# Side-chain changes in an antibody Fv modelled against a response regulator domain

## The starting design

The starting design is an antibody Fv of 228 residues, modelled against a response regulatory domain-containing protein from Alphaproteobacteria. All structures are computed, and each effect described comes from a model's assessment of the interface rather than from measurement.

Target sequence: MSADPSPGAERRILVVEDEYLIAEYITVTLEDLGYVVVGPAPTVPAAIATIASERMDAVLLDANLAGTSSAPIAAELADRGIPFVVVTGYGTLDLATDALQSAPRINKPFTPADIAAILAKLLTP

Starting design: VH: EVQLQQSGPELVKPGASVKISCKASGYTFTDYAIHWVKQSHGKSLEWVGYTDSETGSAGYNQKFKSKATLTLDNSSRTAYMELRSLTSEDSAVYYCVRGEHRPTPPYLDYWGQGTTLTVSS VL: DIKMTQSPSSMYASLGERVTITCKASQGGTSLLSWFQQKPGKSPKTLIYRISRLADGVPSRFSGSGSGQDYSLTISSLEYEDMGIYYCLQRSQTTATFGAGTKLELK

In silico complex, binder last:
């Protein structure tokens, strides 16, 4: 048996993503890897509300939500000490805050292996 | 009971536009998306796109992006697909389909009865 | 873009026979694979989602399996009402792609 807790087991991941198909793809991928999915939250207000009301171990945070920066969400996560990964599209240049710039990143399009690898790094002490 | 009731058959001339409706009942409309699917003469199905009832946004199969406009009206719990610049290749049966997107997982579970569109000179 | 190759395009089977229909996806690694049944003159009906989960009200003689790029729908004992066309669907980050369909006819 792997060490307890094993990576992925009982870990709760918030998905912040405005695009329905991408949010579903990430959700199913995380569940297949053994994570519990929180959200998905498609907007800044929804994400902030969820962060305030739900327990989570990490966040997959889209840098841009339908033209709106996720910087306020990143700031809230940093204030609470919640680790996060920034998900970016090609050509995205607007990582304007220190929290977004310093976080690990995944570029779209991504694979389940990309998600698995970055979450394993993020959640390993 | 979950139901998706689509508008009736359409017979239109080339170059016109048509707007097909899909009225939902029996569930919380904002918890699901509405997808649209084209079926040409009993042949393979093609995914057209969706509307997200929570955000009001739409997404499209690239093939249909210049052909279709997908909208919704939360107050009437109705989704719409407008097809423009119609040609005979647009003649098909069009379905709306409910898609679960919260909390998990993706699941196209209830289909409308279909709307037959015939484009004829 | 995902391409779905569904096999066979048509088949004949006898009542009580075990029937298997397959789909091969050009991309794998996701469980966003569904199966649908369409009877003549009717809307499609969802049978299976997430590779192997039965939709509500679907008889237990239907099952789905697969991994990677290869997926199957099985009817353990064919009944008369099972005649029709069967489709698979795989969804990706950007689109959804149906297989071409398998027409199941009674022998």
């Amino acid at each position: 048996m792997s060490a307890d807790p094993s990576p992925g087991a009982e870990r709760r991941i918030l998905v912040v993503e405005d695009e329905y198909l991408i949010a579903e793809y990430i959700t199913v991928t995380l569940e297949d890897l053994g994570y519990v999915v929180v959200g998905p939250a498609p907007t800044v207000p929804a994400a902030i509300a969820t962060i305030a009301s739900e327990r989570m171990d990490a966040v997959l945070l889209d840098a841009n939500l339908a033209g709106t920066s996720s910087a306020p969400i990143a700031a809230e996560l940093a204030d609470r000490g919640i680790p996060f990964v920034v998900v970016t599209g090609y050509g995205t240049l607007d990582l304007a805050t220190d929290a977004l710039q310093s976080a690990p990143r995944i570029n779209k399009p991504f694979t389940p292996a990309d998600i698995a690898a970055i979450l394993a790094k993020l959640l390993t002490p | 009971e979950v139901q998706l009731q689509q508008s009736g058959p359409e017979l239109v001339k080339p170059g016109a536009s048509v707007k097909i409706s899909c009225k939902a009942s029996g569930y919380t409309f904002t918890d699901y998306a509405i997808h649209w699917v084209k079926q040409s003469h009993g042949k393979s199905l093609e995914w057209v796109g969706y509307t997200d009832s929570e955000t009001g946004s739409a997404g499209y199969n690239q093939k249909f992006k210049s052909k279709a406009t997908l909208t919704l009206d939360n107050s009437s719990r109705t989704a719409y697909m407008e097809l423009r610049s119609l040609t005979s290749e647009d003649s098909a049966v069009y379905y709306c389909v409910r898609g679960e997107h919260r909390p998990t997982p993706p699941y196209l579970d209830y289909w409308g009865q279909g709307t037959t569109l015939t484009v004829s000179s | 873009d995902i391409k779905m190759t569904q096999s066979p395009s048509s088949m004949y089977a006898s009542l009580g026979e075990r029937v298997t229909i397959t789909c091969k996806a050009s991309q794998g690694g996701t469980s966003l694979l569904s199966w649908f049944q369409q009877k003549p003159g009717k809307s499609p009906k969802t049978l299976i989602y997430r590779i192997s989960r039965l939709a509500d009200g679907v008889p237990s003689r239907f099952s789905g399996s697969g991994s990677g790029q290869d997926y199957s729908l099985t009817i353990s004992s064919l009944e008369y009402e099972d005649m029709g066309i069967y489709y698979c669907l795989q969804r990706s980050q950007t689109t959804a792609t149906f297989g071409a369909g398998t027409k199941l006819e009674l022998k």

Binder residues are marked HC (heavy chain) or LC (light chain) and numbered sequentially along each chain. Unmarked residues belong to the target.

The Fv sits across a helical stretch running from Tyr20 to Asp32. HC Ala33, HC His35, HC Tyr50 and HC His101 surround Tyr20, with HC His35 also forming a hydrogen bond to it. HC Trp47 and HC Tyr50 cover Leu21, while HC Glu54 and HC Thr55 rest on the loop residue Pro42. Further along the helix, HC Pro106 lies against Glu24 and Val28, and LC Leu32 against Tyr25 and Val28.

LC Arg91 forms a salt bridge with Glu24, LC Arg50 pairs with Glu31 and Asp32, and LC Ser31 hydrogen-bonds to Asp32. LC Gln93 reaches Tyr25 and Phe110. Each trial is compared with the parent, meaning the best design up to that point.

## Trial 1: HC H35Y

Tyrosine replaces HC His35, the CDR-H1 residue that both touches and hydrogen-bonds to Tyr20. Predicted affinity falls.

HC Tyr35 contacts Tyr20 and Leu21 but makes no hydrogen bond, and the backbone of HC Gly99 bonds to Tyr20 instead. The larger ring probably fits less well beside Tyr20. The starting design remains the parent.

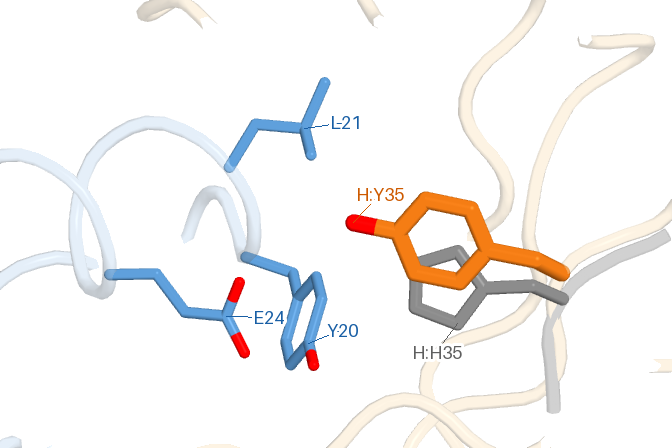
HC H35Y near Tyr20, Leu21 and Glu24, with the old side chain in gray, the new one in orange and target residues in blue. In every panel, a dashed line is a polar contact in that particular model; the text goes by what most predictions agree on, which may be fewer bonds.

## Trial 2: HC A33E, Y50F, G99D; LC R50S

Three changes border Tyr20: HC Ala33 lies against it, HC Tyr50 covers it and Leu21, and HC Gly99 grazes it. The fourth replaces LC Arg50, which contacts Val28 and pairs with Glu31 and Asp32. The variant is a far poorer predicted binder and is dropped.

The model cannot place it reliably, so its contacts are unknown. Adding carboxylates near an aromatic ring and removing a positive charge from an acidic patch could both be costly, but the four effects cannot be separated.

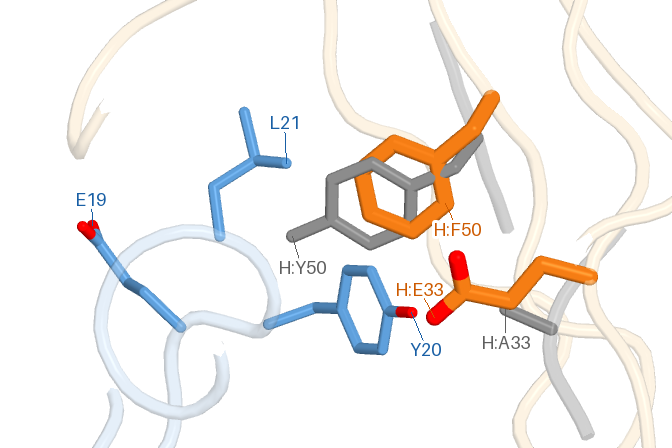
HC Y50F and HC A33E, shown with Glu19, Tyr20 and Leu21.

## Trial 3: HC A33V

HC Ala33, whose methyl group meets Tyr20, becomes valine. Predicted affinity rises, and this design becomes the parent.

HC Val33 keeps the same partner, and LC Thr30 now contacts Tyr25. A slightly larger nonpolar side chain likely fills the space beside the Tyr20 ring more completely.

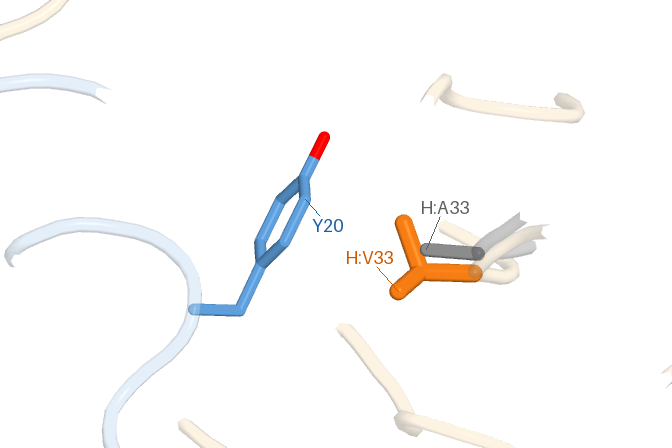
HC A33V beside Tyr20.

## Trial 4: HC H35W; LC S31V, L32W, R91M

In the new parent, HC His35 touches Tyr20 and LC Ser31 hydrogen-bonds to Asp32. LC Leu32 spans Glu24, Tyr25 and Val28, while LC Arg91 contacts Leu21 and pairs with Glu24. Replacing all four causes a steep fall in predicted affinity, so the parent stands.

No dependable binding arrangement emerges. The tryptophans may crowd the helix, and valine and methionine cannot reproduce the polar side-chain bonds, but no single cause is established.

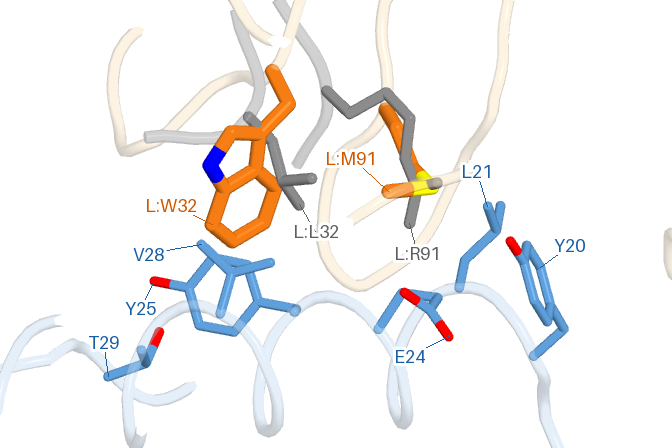
LC L32W and LC R91M with Tyr20, Leu21, Glu24, Tyr25, Val28 and Thr29.

## Trial 5: HC T55K, E100N; LC S31T

HC Thr55 rests on Pro42, the backbone of HC Glu100 bonds to Tyr20, and LC Ser31 bonds to Asp32 through both backbone and side chain. With these changed, the design is a poorer predicted binder and is set aside.

HC Lys55 keeps Pro42 and adds a salt bridge and a hydrogen bond to Asp18. HC Asn100 retains the Tyr20 bond, and HC Arg102 gains one to the Pro40 backbone. LC Thr31 still bonds to Asp32, though only through its side chain. These mostly added contacts do not readily explain the decline.

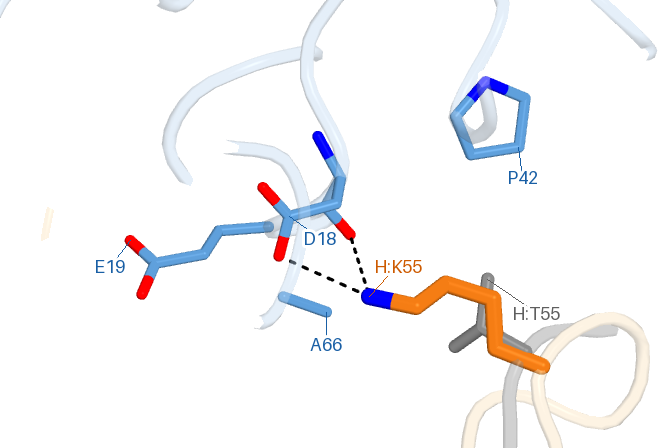
HC T55K with Asp18, Glu19, Pro42 and Ala66.

## Trial 6: HC E100G, H101G, P106G

Three CDR-H3 residues become glycine. In the parent, HC Glu100 bonds to Tyr20 through its backbone, HC His101 only brushes that ring, and HC Pro106 has no persistent partner. The result is a better predicted binder, and all three changes are carried forward.

The HC Gly106 backbone hydrogen-bonds to Glu24, and HC Pro105 settles onto Thr27 and Val28. HC Gly100 makes only slight contact and HC Gly101 none that lasts, while HC His35 loses Tyr20 and HC Pro103 loses Thr27. Glycine's conformational freedom may let the loop lie better along the helix, although the credit belongs to the set.

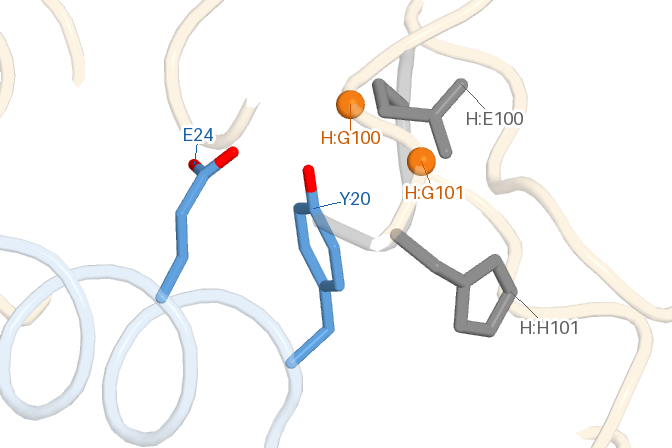
HC E100G and HC H101G near Tyr20 and Glu24.

## Trial 7: HC S57N

Asparagine replaces HC Ser57, a CDR-H2 residue with no consistent target contact. Predicted affinity is essentially unchanged.

HC Asn57 only skims Asp18, presumably too peripheral a contact to matter. The change is not kept.

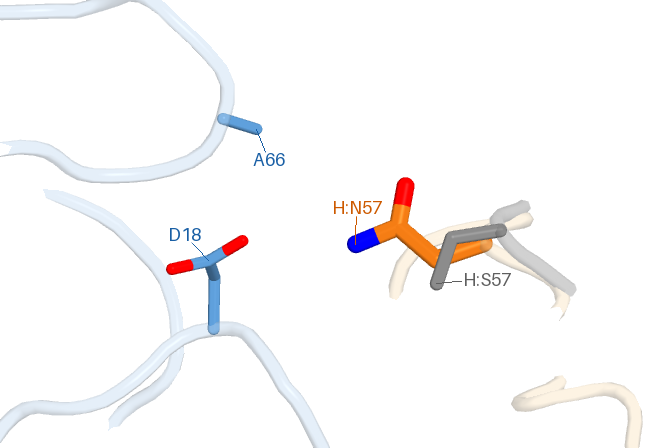
HC S57N with Asp18 and Ala66.

## Trial 8: HC S57N, R102N; LC T30A

HC S57N is combined with changes to HC Arg102, which grazes Gly39, and LC Thr30, which lies against Tyr25. The variant is about level with the parent in predicted affinity and does not replace it.

LC Ala30 keeps the Tyr25 contact and adds a hydrogen bond from its backbone, while both asparagines stay marginal. The threonine hydroxyl and the arginine charge appear dispensable here.

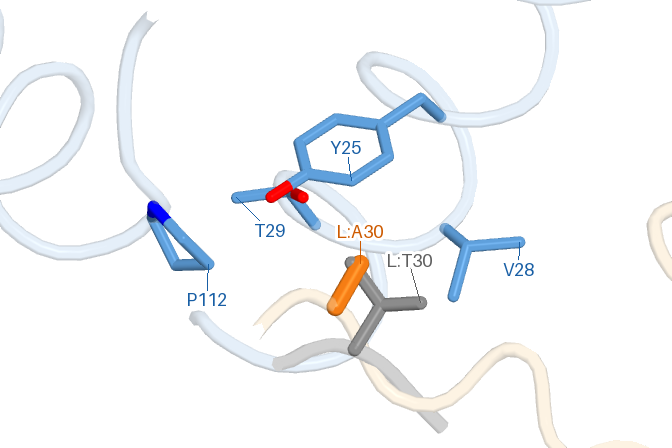
LC T30A with Tyr25, Val28, Thr29 and Pro112.

## Trial 9: HC R102K; LC R50T, Q93N

Alongside the peripheral HC Arg102, this trial alters two well-connected residues. LC Arg50 holds Val28, Glu31 and Asp32, and LC Gln93 touches Tyr25 and Phe110 and bonds to the Phe110 backbone. Predicted affinity falls sharply, and the variant is discarded.

LC Thr50 loses the salt bridges and scarcely reaches Val28. The shorter LC Asn93 retains Phe110 but trades Tyr25 for Pro109, and HC Lys102 finds no partner. The heavy chain also loses its contacts with Pro42, and HC Pro105 leaves Val28. Loss of charge pairing is a plausible cause, consistent with trial 2, though neither trial isolates it.

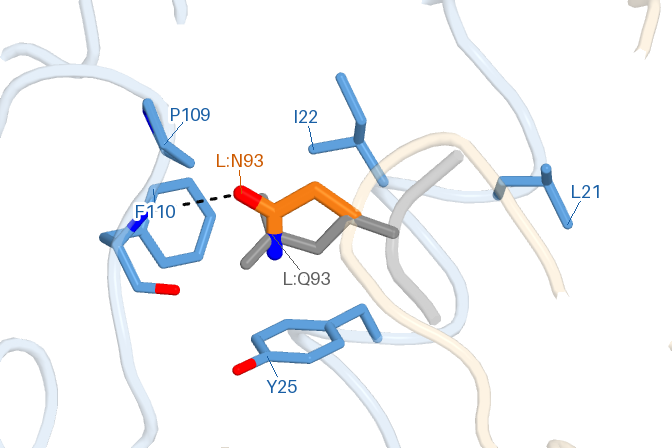
LC Q93N with Leu21, Ile22, Tyr25, Pro109 and Phe110.

## Trial 10: HC Y50L

HC Tyr50, which covers Tyr20 and Leu21, becomes leucine. There is no appreciable shift in predicted affinity, and the parent is retained.

HC Leu50 contacts the same residues. Elsewhere, the HC Gly100 backbone bonds to Tyr20 and HC Arg102 reaches Pro42. This position seems to need nonpolar bulk more than an aromatic ring.

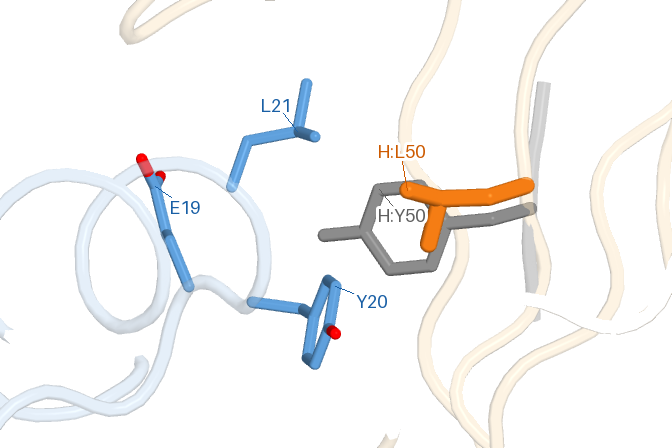
HC Y50L with Glu19, Tyr20 and Leu21.

## Trial 11: HC R102N, P103K; LC T30A, R91L

HC Arg102 lies at the edge of Gly39, HC Pro103 has no lasting contact, LC Thr30 meets Tyr25, and LC Arg91 forms a salt bridge with Glu24. Together the four changes raise predicted affinity, giving a new parent.

LC Leu91 gives up the salt bridge and nestles against Leu21. HC His35 regains Tyr20, HC Pro105 adds Glu24, and LC Ala30 stays on Tyr25. HC Asn102 merely brushes Pro40, and HC Lys103 has no regular partner.

Because HC R102N and LC T30A were part of a neutral set in trial 8, the gain may come from the other two changes. The leucine pairing is a reasonable explanation, since it buries nonpolar surface, but it is not tested alone.

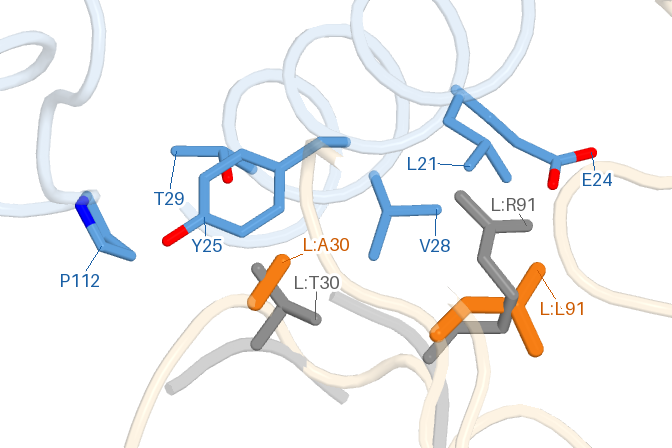
LC T30A and LC R91L with Leu21, Glu24, Tyr25, Val28, Thr29 and Pro112.

## Trial 12: HC P105T, G106D; LC S92G, T95V

HC Pro105 sits on Glu24, Thr27 and Val28, and the HC Gly106 backbone bonds to Glu24. LC Ser92 and LC Thr95 lightly touch Leu21, the serine also grazing Tyr25. Changing these yields a poorer predicted binder, which is not kept.

HC Thr105 makes only faint contact with the helix. HC Asp106 keeps the backbone bond and adds a hydrogen bond to Tyr20, but brings a negative charge next to Glu24. The light-chain positions remain marginal, so looser packing and charge repulsion in CDR-H3 are the likelier causes.

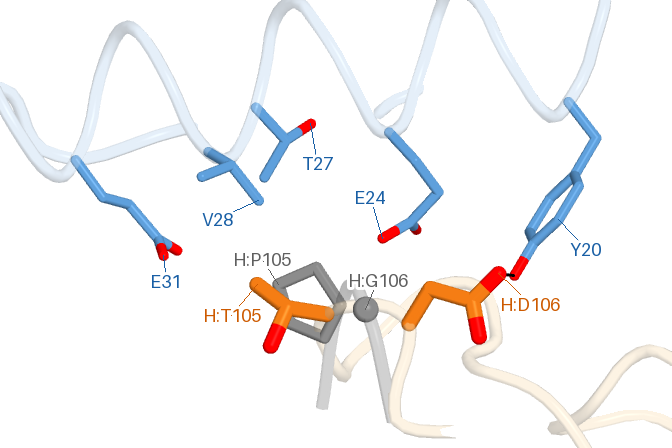
HC P105T and HC G106D with Tyr20, Glu24, Thr27, Val28 and Glu31.

## Trial 13: HC D52E, S57N, G100F, P105I

HC Asp52 skims Asp18 and Tyr20, and HC Ser57 has no steady partner. HC Gly100 bonds to Tyr20 through its backbone, and HC Pro105 lies on the helix. Predicted affinity drops far below that of the parent, which stays in place.

HC Phe100 loses the Tyr20 bond without gaining a contact, and HC Ile105 keeps Glu24 and Thr27 but not Val28. HC Glu52 remains marginal, while HC Asn57 bonds to the Asp18 backbone. Replacing both a glycine and a proline may disturb the shape of CDR-H3.

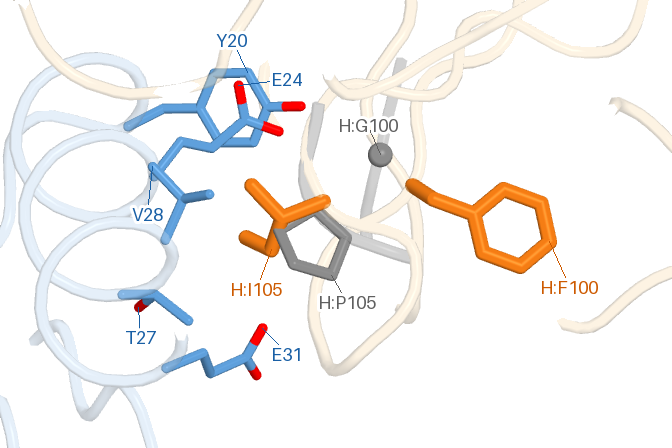
HC P105I and HC G100F with Tyr20, Glu24, Thr27, Val28 and Glu31.

## Trial 14: HC V33I, P105I; LC A30V, T95I

Larger branched side chains replace HC Val33 at Tyr20, HC Pro105 on the helix, LC Ala30 at Tyr25 and LC Thr95 on the fringe of Leu21. This design is a much poorer predicted binder, and none of its changes is adopted.

The three isoleucines keep their predecessors' contacts. However, LC Val30 and LC Leu32 both lose Tyr25, and LC Ser31 loses its bond to Asp32. The added bulk may shift CDR-L1 off the helix.

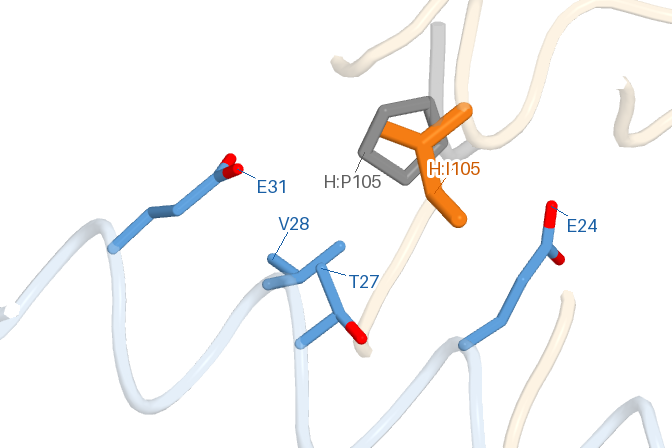
HC P105I with Glu24, Thr27, Val28 and Glu31.

## Trial 15: HC V33L, S57H; LC S31K, T94I

HC Val33 contacts Tyr20, HC Ser57 is unengaged, LC Ser31 bonds to Asp32, and LC Thr94 just reaches Leu21. Their replacement lowers predicted affinity, leaving the parent unchanged.

LC Lys31 forms a salt bridge with Asp32 and extends over Tyr25, Val28, Thr29 and Pro112, but LC Ala30 and LC Leu32 lose Tyr25. HC Leu33 still meets Tyr20, HC Asn102 gains Pro40, and the other two new side chains stay peripheral. The lysine may win its contacts at its neighbours' expense.

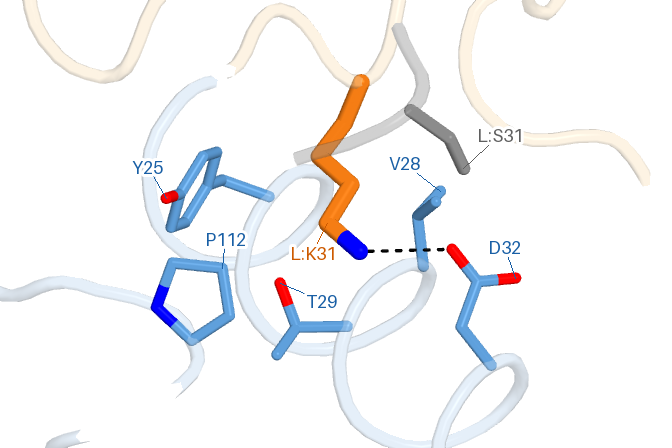
LC S31K with Tyr25, Val28, Thr29, Asp32 and Pro112.

## Trial 16: LC S92Q

Glutamine replaces LC Ser92, which lies at the margin of Leu21 and Tyr25. Predicted affinity holds roughly steady, and the parent is kept.

LC Gln92 makes the same slight contacts, suggesting that its extra length is of little use to the interface.

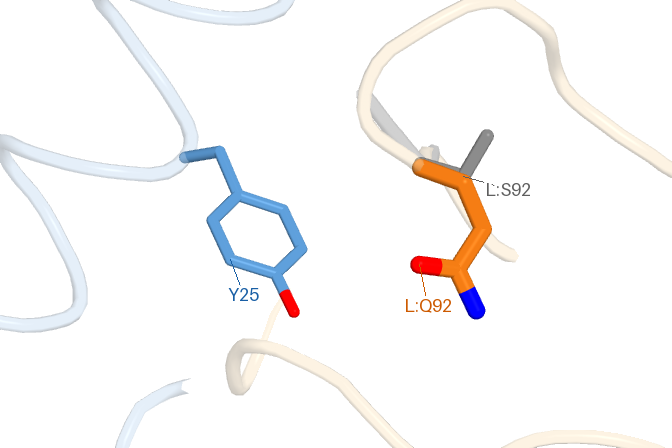
LC S92Q near Tyr25.

## The final design

The best design is that of trial 11. It carries HC A33V, E100G, H101G, R102N, P103K and P106G, together with LC T30A and R91L. It is a far better predicted binder than the starting design, and its interface is modelled with confidence.

Final design: VH: EVQLQQSGPELVKPGASVKISCKASGYTFTDYVIHWVKQSHGKSLEWVGYTDSETGSAGYNQKFKSKATLTLDNSSRTAYMELRSLTSEDSAVYYCVRGGGNKTPGYLDYWGQGTTLTVSS VL: DIKMTQSPSSMYASLGERVTITCKASQGGASLLSWFQQKPGKSPKTLIYRISRLADGVPSRFSGSGSGQDYSLTISSLEYEDMGIYYCLQLSQTTATFGAGTKLELK

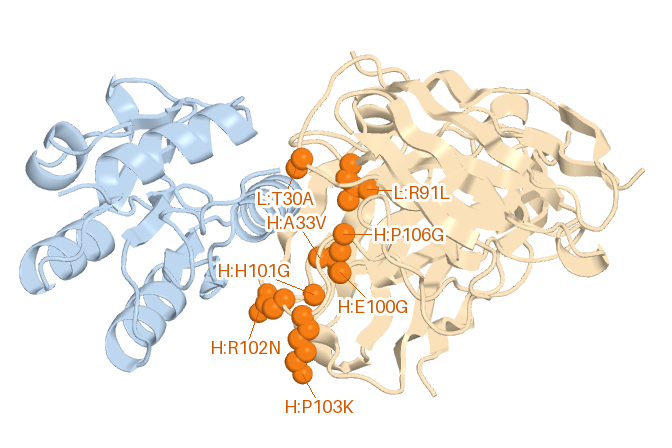
The whole final complex, with the target in pale blue, the binder in pale orange and side chains that differ from the start as orange spheres.

## What this target wants from a binder

The predictions favor a close, mostly nonpolar fit around Tyr20 and Leu21. Valine suits HC 33, histidine does better than tyrosine at HC 35, and either tyrosine or leucine serves at HC 50. HC Trp47 and LC Leu91 complete the cover of Leu21, and the best design does without a salt bridge to Glu24.

Along the helix, they favor a glycine-rich CDR-H3, with the backbones of HC Gly100 and HC Gly106 bonding to Tyr20 and Glu24, and HC Pro105 resting on Glu24, Thr27 and Val28. Tyr25 is met by a small residue at LC 30, by LC Leu32 and by LC Gln93, which also bonds to the Phe110 backbone. The acidic Glu31 and Asp32 are matched by LC Arg50, with LC Ser31 adding a hydrogen bond to Asp32.

The predictions disfavor designs that replace LC Arg50 or HC Pro105, enlarge the CDR-L1 side chains, or add acids near Tyr20 and Glu24, although this evidence comes from combined changes. Single changes at the periphery, at HC 57 and LC 92, make little difference. New polar contacts are no guarantee of higher predicted affinity, particularly when the existing fit against the helix is lost.